# Reading the interface between a minibinder and a HIT domain

The target, a HIT domain-containing protein from Acetobacteraceae: MTDVIAQRVAAARCGSNPSVIGRMKSGWLVIGQTQPLPGYCQLLADPVVPTINDLKGEARAQYLADMAAVGDALLAVTDAVRINYETWCNLAPSLHTHIVPRYASEDPEKATRPAGTVYDYDAARPFSLEQDGPFMEAMRRYLDLA

The starting design, a 67-residue minibinder: MEDFVNLSLEEFRRMVEFLVSAGSSAPQLSVDQYVDLVRRLQQGETLDDPEERDALQRVFRALEAYL

Predicted starting complex, target first:
């Protein structure tokens, strides 16, 4: 089975995924296709597995460490005050984690809610290399990625 | 958007059916019509009708929000 996430991992491997920020030990850090909150990223597991529970031992430890490291980078690169880590994989069943910065400037009515329930990702600004390039480069520098 | 076009038609149908069941306003055509658009793209057609392109793009963007 080749779902959308698996296809994006394949594209990242061959250098054709324009959203790639860089390669981490457990997979690919990519910028979110739209930016409902600035700096929204995803970690896409590579090798592709269905769930976090299909990773064992060192592989699981590395994936969890990479998630947190991306969060550390986001806290350093943006004004985010908290990072949400959202691993669903229900619709596209290849392991990936949404890494969503949260900001003090958010509407108080939305700030305590999961981002997907209060922000319209569909209507949000699409990412672009022109606008998001400096952010992507700052993330690479912080994480020491090529 | 190519990644959605590369799904099997069965899988793409299930994703459009998901949007309908979730109450999304993005699907403005029938499920069968969306599957037909993707089938035509998979067979090498280009969609020259801007309304067809916009309709499909809107569904792809809506699906992205649920991944």
């Amino acid at each position: 089975m080749t779902d959308v996430i698996a296809q994006r991992v394949a594209a990242a491997r061959c250098g054709s995924n324009p959203s790639v920020i860089g390669r981490m030990k457990s997979g690919w850090l990519v910028i979110g296709q739209t930016q409902p909150l600035p700096g929204y990223c995803q970690l896409l597991a590579d090798p592709v597995v269905p769930t976090i529970n299909d990773l064992k031992g060192e592989a699981r430890a590395q994936y969890l460490a990479d998630m947190a490291a991306v969060g550390d980078a986001l806290l350093a690169v943006t004004d985010a005050v908290r990072i949400n880590y959202e691993t669903w994989c229900n619709l596209a069943p290849s392991l990936h984690t949404h890494i969503v910065p949260r900001y003090a400037s958010e509407d108080p009515e939305k700030a305590t809610r999961p981002a997907g329930t209060v922000y319209d990702y569909d209507a949000a600004r699409p990412f672009s290399l022109e606008q998001d390039g400096p952010f992507m480069e700052a993330m690479r520098r912080y994480l020491d990625l090529a | 958007m190519e990644d959605f076009v590369n799904l099997s038609l069965e899988e793409f149908r299930r994703m459009v059916e998901f949007l309908v069941s979730a109450g999304s306003s993005a699907p403005q055509l029938s499920v069968d019509q969306y599957v037909d658009l993707v089938r035509r793209l998979q067979q090498g057609e280009t969609l020259d009708d801007p309304e067809e392109r916009d309709a499909l793009q809107r569904v792809f963007r809506a699906l992205e929000a649920y991944l």

The site has a mixed character. The binder's first helix and the loop after it lie along the target's N-terminal stretch, around V4, Q7 and R8. Its second helix faces the target's L91, a hydrophobic loop residue. Its fourth helix passes the target's Q33, Y121 and D122, and its C-terminal residue reaches H96 on a target strand.

All structures and binding effects here are computed, not measured, and reflect how a structure prediction model judges the interface. Each trial makes one substitution in the parent sequence, the best design up to that point. Substitutions always refer to the binder.

## The first helix

Trial 1 makes N6Y, and predicted binding is reduced. In the parent sequence, the binder's N6 lies against the target's Q7 and hydrogen bonds to it, a natural pairing of amide side chains. The tyrosine variant has no reliable pose, so its contacts cannot be read. A rigid aromatic ring may be an awkward neighbor for that glutamine. N6 stays.

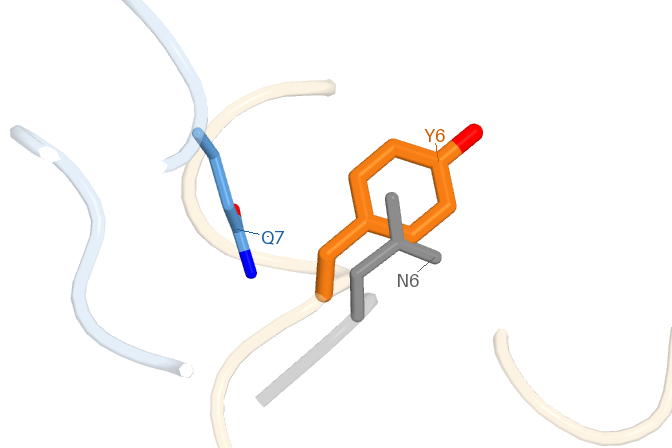
N6Y beside the target's Q7, with the old side chain in gray, the new one in orange and target residues in blue. Throughout, dashed lines are the polar contacts of just the one model drawn; the text goes by what most predictions agree on, which may be fewer bonds.

Trial 2, F4D, reduces predicted binding. The binder's F4 rests against the target's V4, one hydrophobic side chain covering another, and with aspartate the model cannot place the binder with confidence. A small charged group is probably a poor cover for valine, since it would give up water and get no polar partner in return. The phenylalanine is kept.

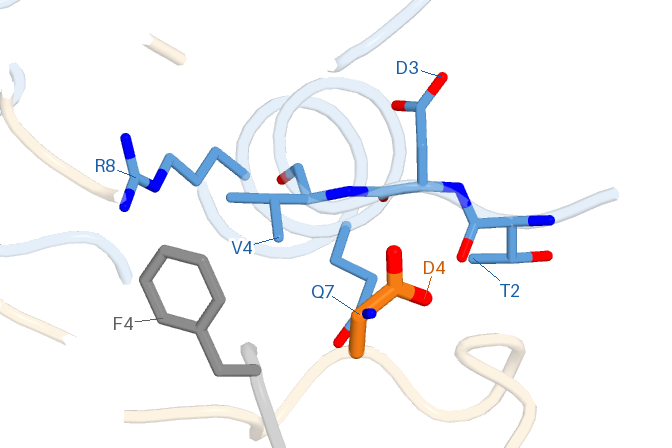
F4D laid onto the earlier design's pose, with the target's T2, D3, V4, Q7 and R8.

## The C-terminal end and its surroundings

Trial 3 is L67I, and predicted binding is greatly improved. The leucine at the binder's C-terminus touches the target's V4 and makes a backbone hydrogen bond to the target's H96. Isoleucine keeps that bond but settles against the target's L91 and A92. The two side chains are isomers, so the likely advantage is shape: branching closer to the backbone seems to suit this hydrophobic loop.

Contacts also appear elsewhere. The binder's D3 leans on the target's R8, its A26 meets the target's D122, and its R58 forms a salt bridge with that same aspartate. This suggests that the whole binder sits a little differently. The I67 variant becomes the parent sequence.

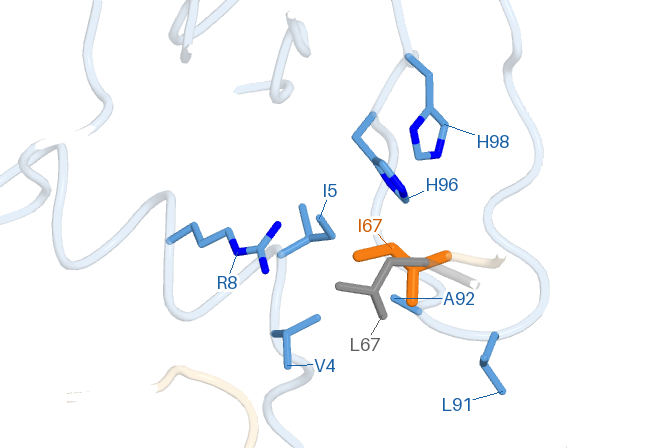
L67I among the target's V4, I5, R8, L91, A92, H96 and H98.

With Y66T in trial 4, predicted binding is sharply reduced. The binder's Y66 only grazes the target's L91, and the threonine variant yields no dependable pose. So slight a contact does not explain so large a loss. The ring may help hold the end of the binder's own helix in shape, and threonine is a weaker helix former. Y66 remains.

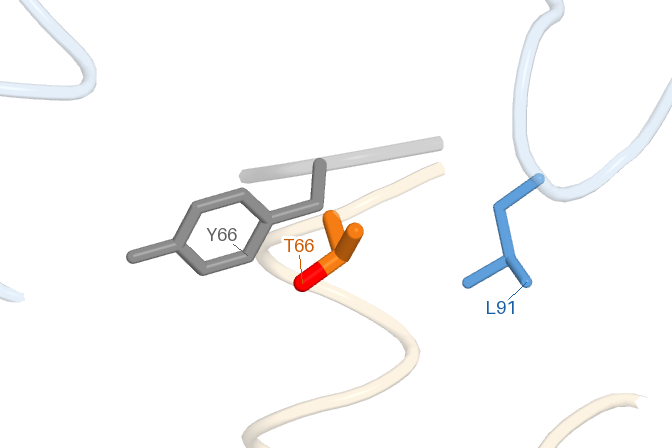
Y66T next to the target's L91.

Trial 5 introduces A62Y, which greatly reduces predicted binding. The binder's A62, on the fourth helix, just brushes the target's D122, and with tyrosine there the placement of the binder becomes uncertain. Crowding is a plausible cause, because a gap that fits a methyl group may have no room for a ring. The parent sequence keeps its alanine.

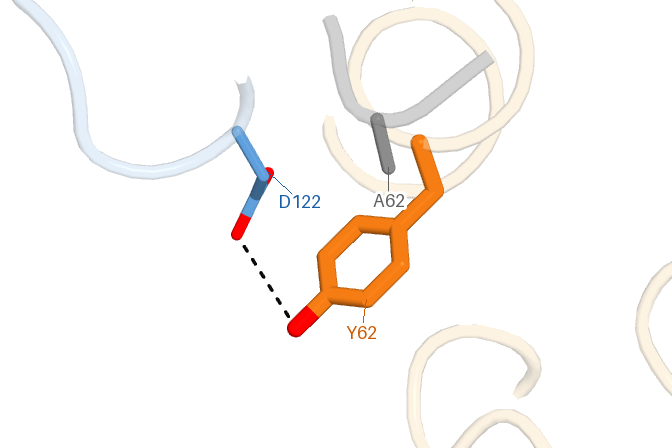
A62Y next to the target's D122.

In trial 6, A65Q, predicted binding is reduced. The binder's A65 sits against the target's Y121. Glutamine holds that contact and adds hydrogen bonds to the target backbone at G116, Y119 and Y121, while the binder's A62 draws closer to the target's D122. On the first helix, however, the hydrogen bonds to the target's Q7 rearrange: the binder's D3 loses its bond, and N6 switches to a backbone bond.

New hydrogen bonds need not be a net gain, since the groups involved must first shed water. The longer side chain may also nudge the binder out of its preferred position. A65 is retained.

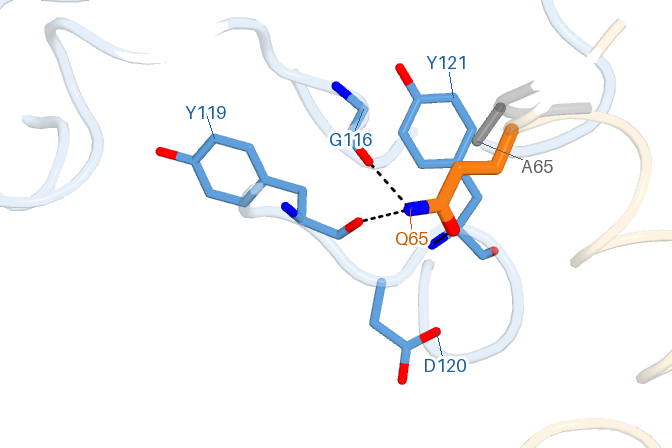
A65Q with the target's G116, Y119, D120 and Y121.

## Around the target's L91

Trial 7 makes M15Q, and the result is a large reduction in predicted binding. Both the methionine and the glutamine reach from the binder's second helix to the target's L91, though the variant loses the contact between the binder's A26 and the target's D122. The side chains are similar in length, so chemistry is the likelier issue: a polar amide offers a leucine much less than a nonpolar thioether does. M15 stays.

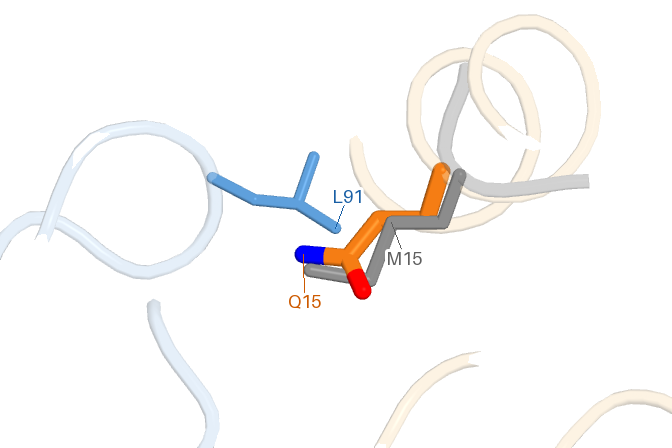
M15Q facing the target's L91.

Trial 8 is I67R. Predicted binding is heavily reduced. The isoleucine lies against the target's L91 and A92 with its backbone bonded to the target's H96, whereas the arginine variant has no trustworthy pose. Taken with L67I, this suggests a spot that is selective about shape and favors a compact hydrophobic group over a long, charged one. I67 is kept.

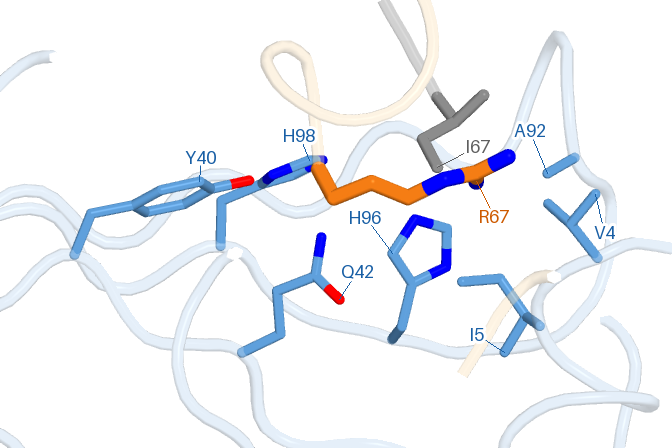
I67R laid onto the earlier design's pose, with the target's V4, I5, Y40, Q42, A92, H96 and H98.

## Partners of the target's R8

Trial 9, D3Y, leaves predicted binding essentially unchanged. The binder's D3 touches the target's V4 and R8, forms a salt bridge with R8 and makes a backbone hydrogen bond to Q7. Tyrosine gives up the salt bridge, keeps the backbone bond and spreads along the target's helix over V4, Q7, R8 and A11. The binder's N6 also comes to rest on the target's Q7. Broader surface contact seems to offset the lost charge pair. With no clear gain, the parent sequence keeps D3.

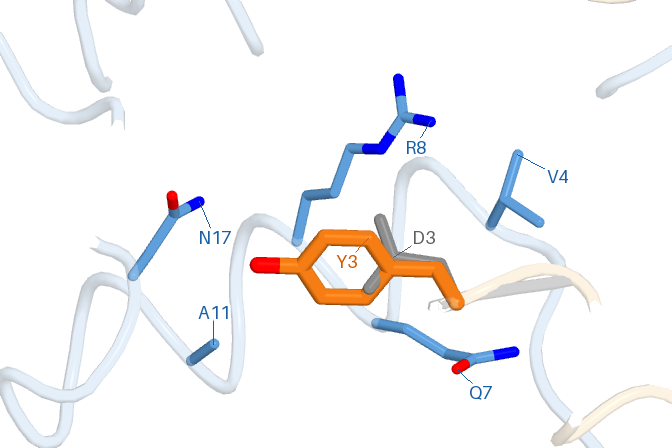
The binder's D3Y with the target's V4, Q7, R8, A11 and N17.

For E64D in trial 10, predicted binding is greatly reduced. The binder's E64 forms a salt bridge with the target's R8 and lies against the target's Q33, and aspartate still does both. The differences are elsewhere. The binder's A26 and R58 lose hold of the target's D122 while its A62 moves in, and its I67 picks up the target's V4 and a backbone hydrogen bond to H98.

Aspartate is one methylene shorter, so the binder may have to shift to reach the same partners. It is also less at home in a helix than glutamate. E64 remains.

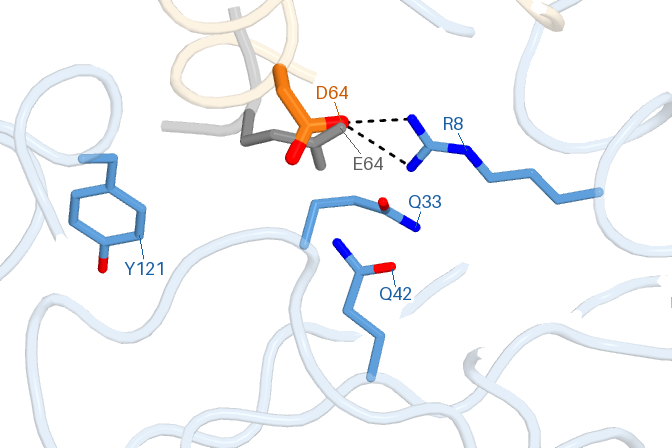
E64D with the target's R8, Q33, Q42 and Y121.

## Near the target's D122 and N-terminus

Trial 11 makes A26E, and predicted binding is strongly reduced. The binder's A26, in a loop, lies against the target's D122. No convincing pose emerges for the glutamate variant. The substitution would put a larger, negatively charged group beside another carboxylate, so repulsion and crowding are both reasonable explanations. The alanine stays.

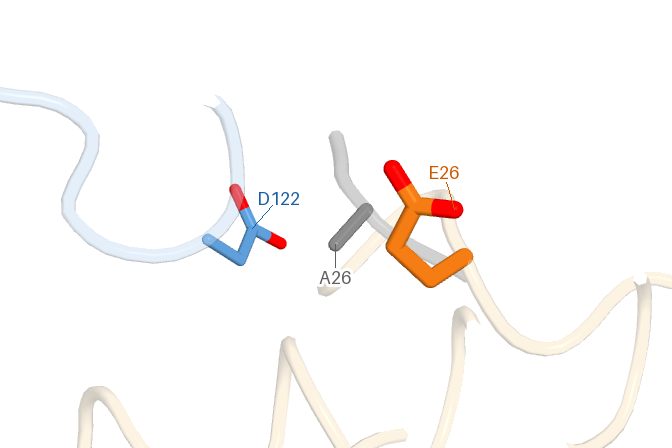
A26E beside the target's D122.

Trial 12, E11I, reduces predicted binding by a wide margin. The binder's E11, on the second helix, has only a marginal contact with the target's M1, and the isoleucine variant cannot be positioned reliably. The contacts do not account for this result. An effect on the binder's own helix or exposed surface is possible. E11 is retained.

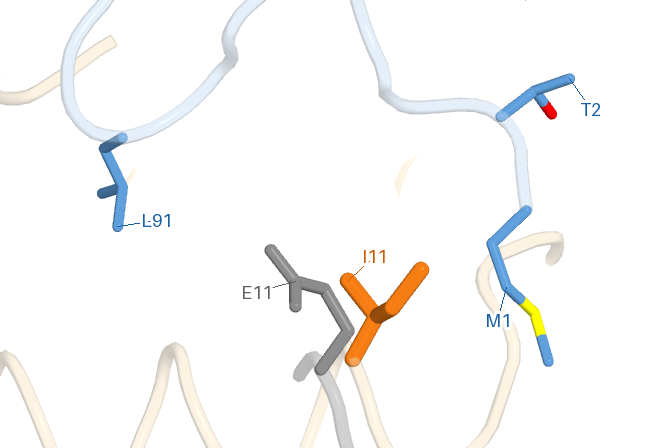
E11I with the target's M1, T2 and L91.

Trial 13 is R61F, and predicted binding is improved. The binder's R61 lies against the target's T34 and D122 and hydrogen bonds to the backbone of D122. Phenylalanine cannot make that bond, but it keeps both neighbors and extends to the target's P126. The binder's A62 also closes on the target's D122.

An arginine near an aspartate looks like a natural match, yet this one forms no salt bridge with it. The surface offered by threonine and proline appears to suit a flat nonpolar ring better, and aromatic rings often sit well against proline. F61 joins I67 in the parent sequence.

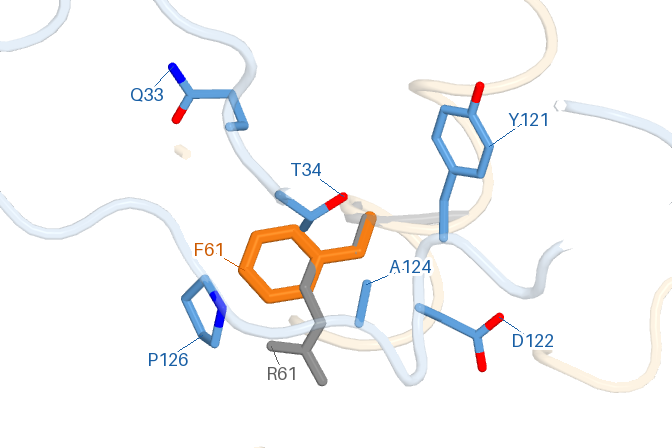
R61F with the target's Q33, T34, Y121, D122, A124 and P126.

## The rim of the interface

With N6R in trial 14, predicted binding is about the same. The asparagine's hydrogen bond to the target's Q7 gives way to simple contact between arginine and Q7. The binder's D3 loses its backbone bond to that glutamine, and its I67 gains contact with the target's V4. The N6 hydrogen bond therefore looks dispensable, and the earlier loss with tyrosine may reflect ring shape more than size, since arginine is large but flexible. N6 stays.

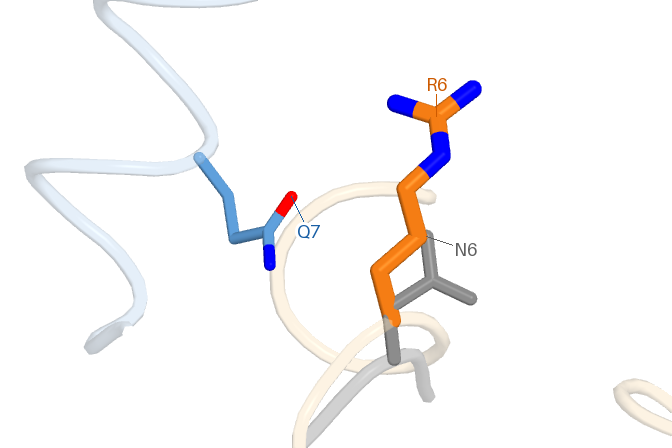
N6R beside the target's Q7.

Trial 15 makes Q57R, and predicted binding is effectively unchanged. The binder's Q57, on the fourth helix, has no consistent contact with the target. Arginine only skims the target's D122, and the binder's A62 loses its contact there. The charges are complementary, but the arginine seems too peripheral to form a useful pair. Q57 is kept.

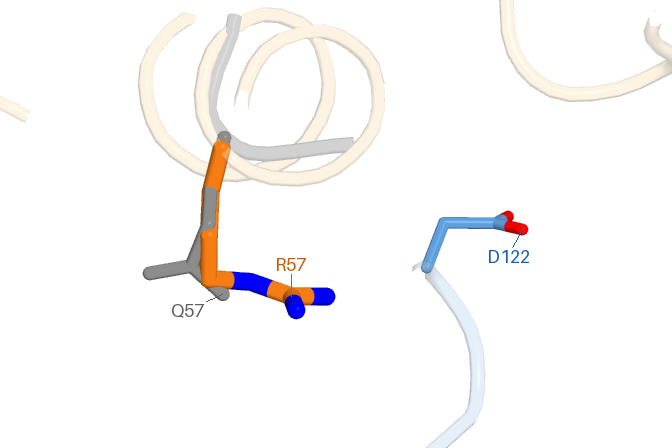
Q57R near the target's D122.

Trial 16, D54E, makes no real difference to predicted binding. Neither acid has a lasting contact with the target from this earlier turn of the fourth helix, though the binder's M1 gains one with the target's Q33. A swap that preserves charge away from the interface would be expected to matter little. The parent sequence keeps D54.

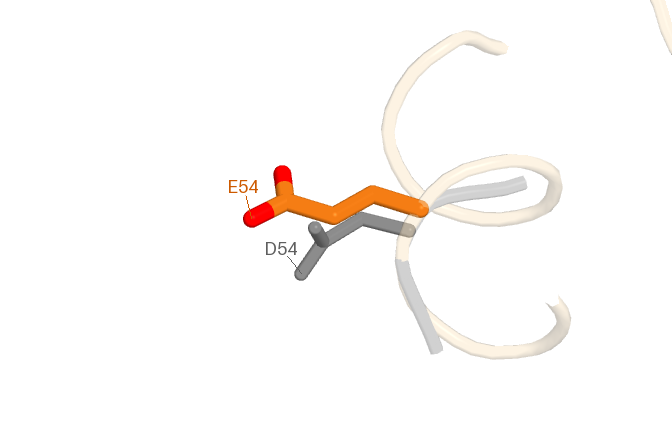
D54E, with no target residue close enough to be drawn.

## Contacts with the target's L91, R8 and V4

In trial 17, M15V, predicted binding is greatly reduced. Methionine reaches the target's L91, but valine makes no sustained contact with the target at all. Other binder residues move in, with L63 meeting the target's L91, F60 its Q33 and N6 its Q7, while the binder's D3 loses its backbone bond to Q7.

The two substitutions at this position complement each other. Glutamine has the reach but is polar, and valine is nonpolar but short. Methionine probably succeeds by being both long and hydrophobic, and it stays.

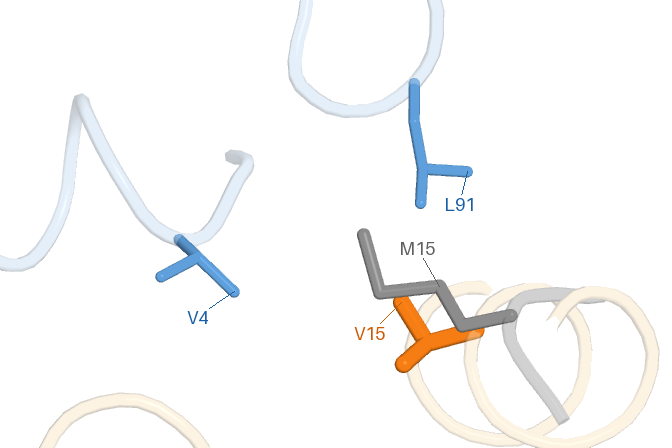
M15V with the target's V4 and L91.

Trial 18 makes E64D, now in the parent sequence carrying F61, and predicted binding is reduced. Here the binder's E64 hydrogen bonds to the target's Q42, in addition to its salt bridge with R8 and its contact with Q33. Aspartate keeps R8 and Q33 but loses Q42. The penalty is smaller than in trial 10, but both results suggest that this position needs the length of glutamate as well as its charge. E64 is retained.

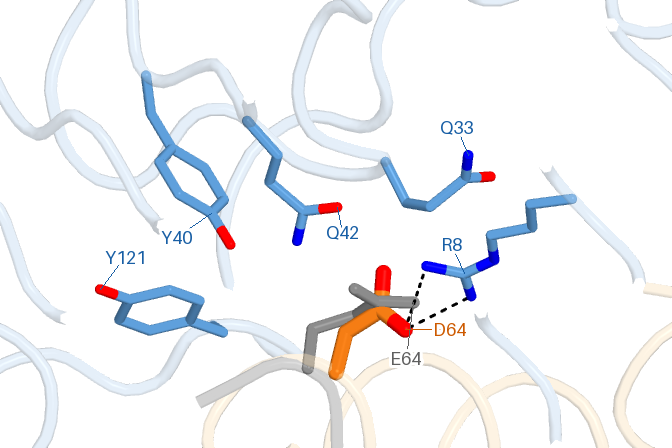
E64D with the target's R8, Q33, Y40, Q42 and Y121.

Trial 19 is L7I, and predicted binding is improved. From the loop after the binder's first helix, leucine and isoleucine both touch the target's D3 and V4. Nearby, the binder's D3 and N6 lose their hydrogen bonds to the target's Q7, and N6 rests against it instead. These contacts do not explain the gain, although isoleucine may fit the valine more closely or steady the loop. I7 is carried forward.

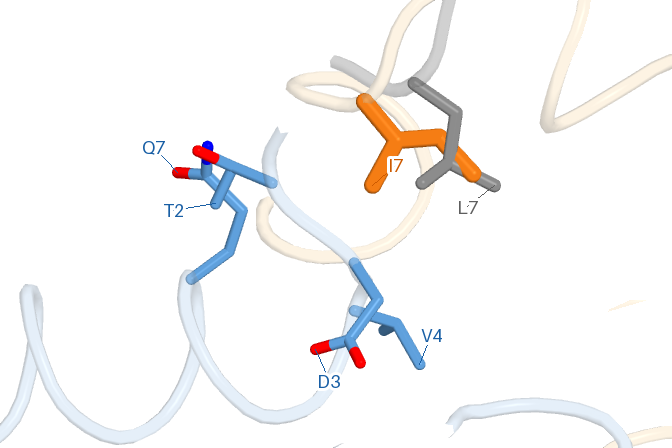
L7I with the target's T2, D3, V4 and Q7.

## What the target wants

The best design combines L67I, R61F and L7I, and its predicted binding is greatly improved over the start, with a confidently modelled interface.

Its sequence: MEDFVNISLEEFRRMVEFLVSAGSSAPQLSVDQYVDLVRRLQQGETLDDPEERDALQRVFFALEAYI

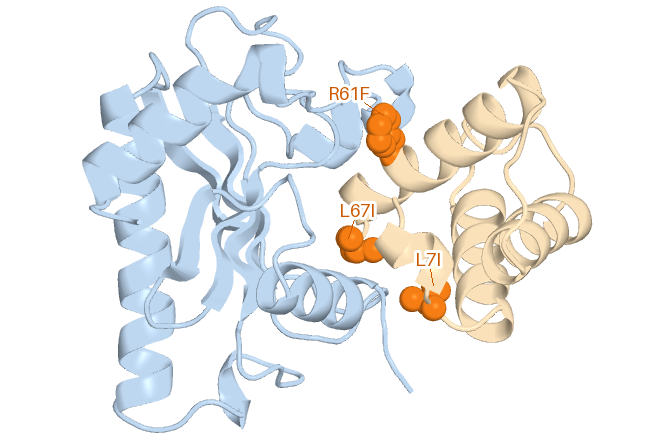
The whole final complex, with the target in pale blue, the binder in pale orange and the side chains that differ from the start as orange spheres.

The predictions favor well-fitted hydrophobic side chains on the target's nonpolar patches. Around the target's L91 and A92, that means isoleucine at binder position 67, whose backbone also hydrogen bonds to the target's C89 and H96, and a long nonpolar residue at 15, with F18 alongside. The target's V4 is best covered by the binder's F4 and I7. At binder position 61, an aromatic ring spans the target's Q33, T34, D122 and P126.

The polar position with the clearest preference is the binder's E64, where glutamate reaches the target's R8 and Q42. The binder's R58 pairs with the target's D122, though no trial tests it directly. Alanine is favored at binder positions 26, 62 and 65, close against the target's D122 and Y121. Positions 3, 54 and 57 tolerate the substitutions tried, and position 6 accepts arginine but not tyrosine.

The predictions argue against charged or polar replacements at binder positions 4, 15 and 67, shorter side chains at 15 and 64, and an acid at 26 facing the target's D122. They also favor keeping the binder's E11 and Y66, despite how little either touches the target. Across this site, predicted binding seems to follow the shape and reach of a side chain more closely than the addition of hydrogen bonds.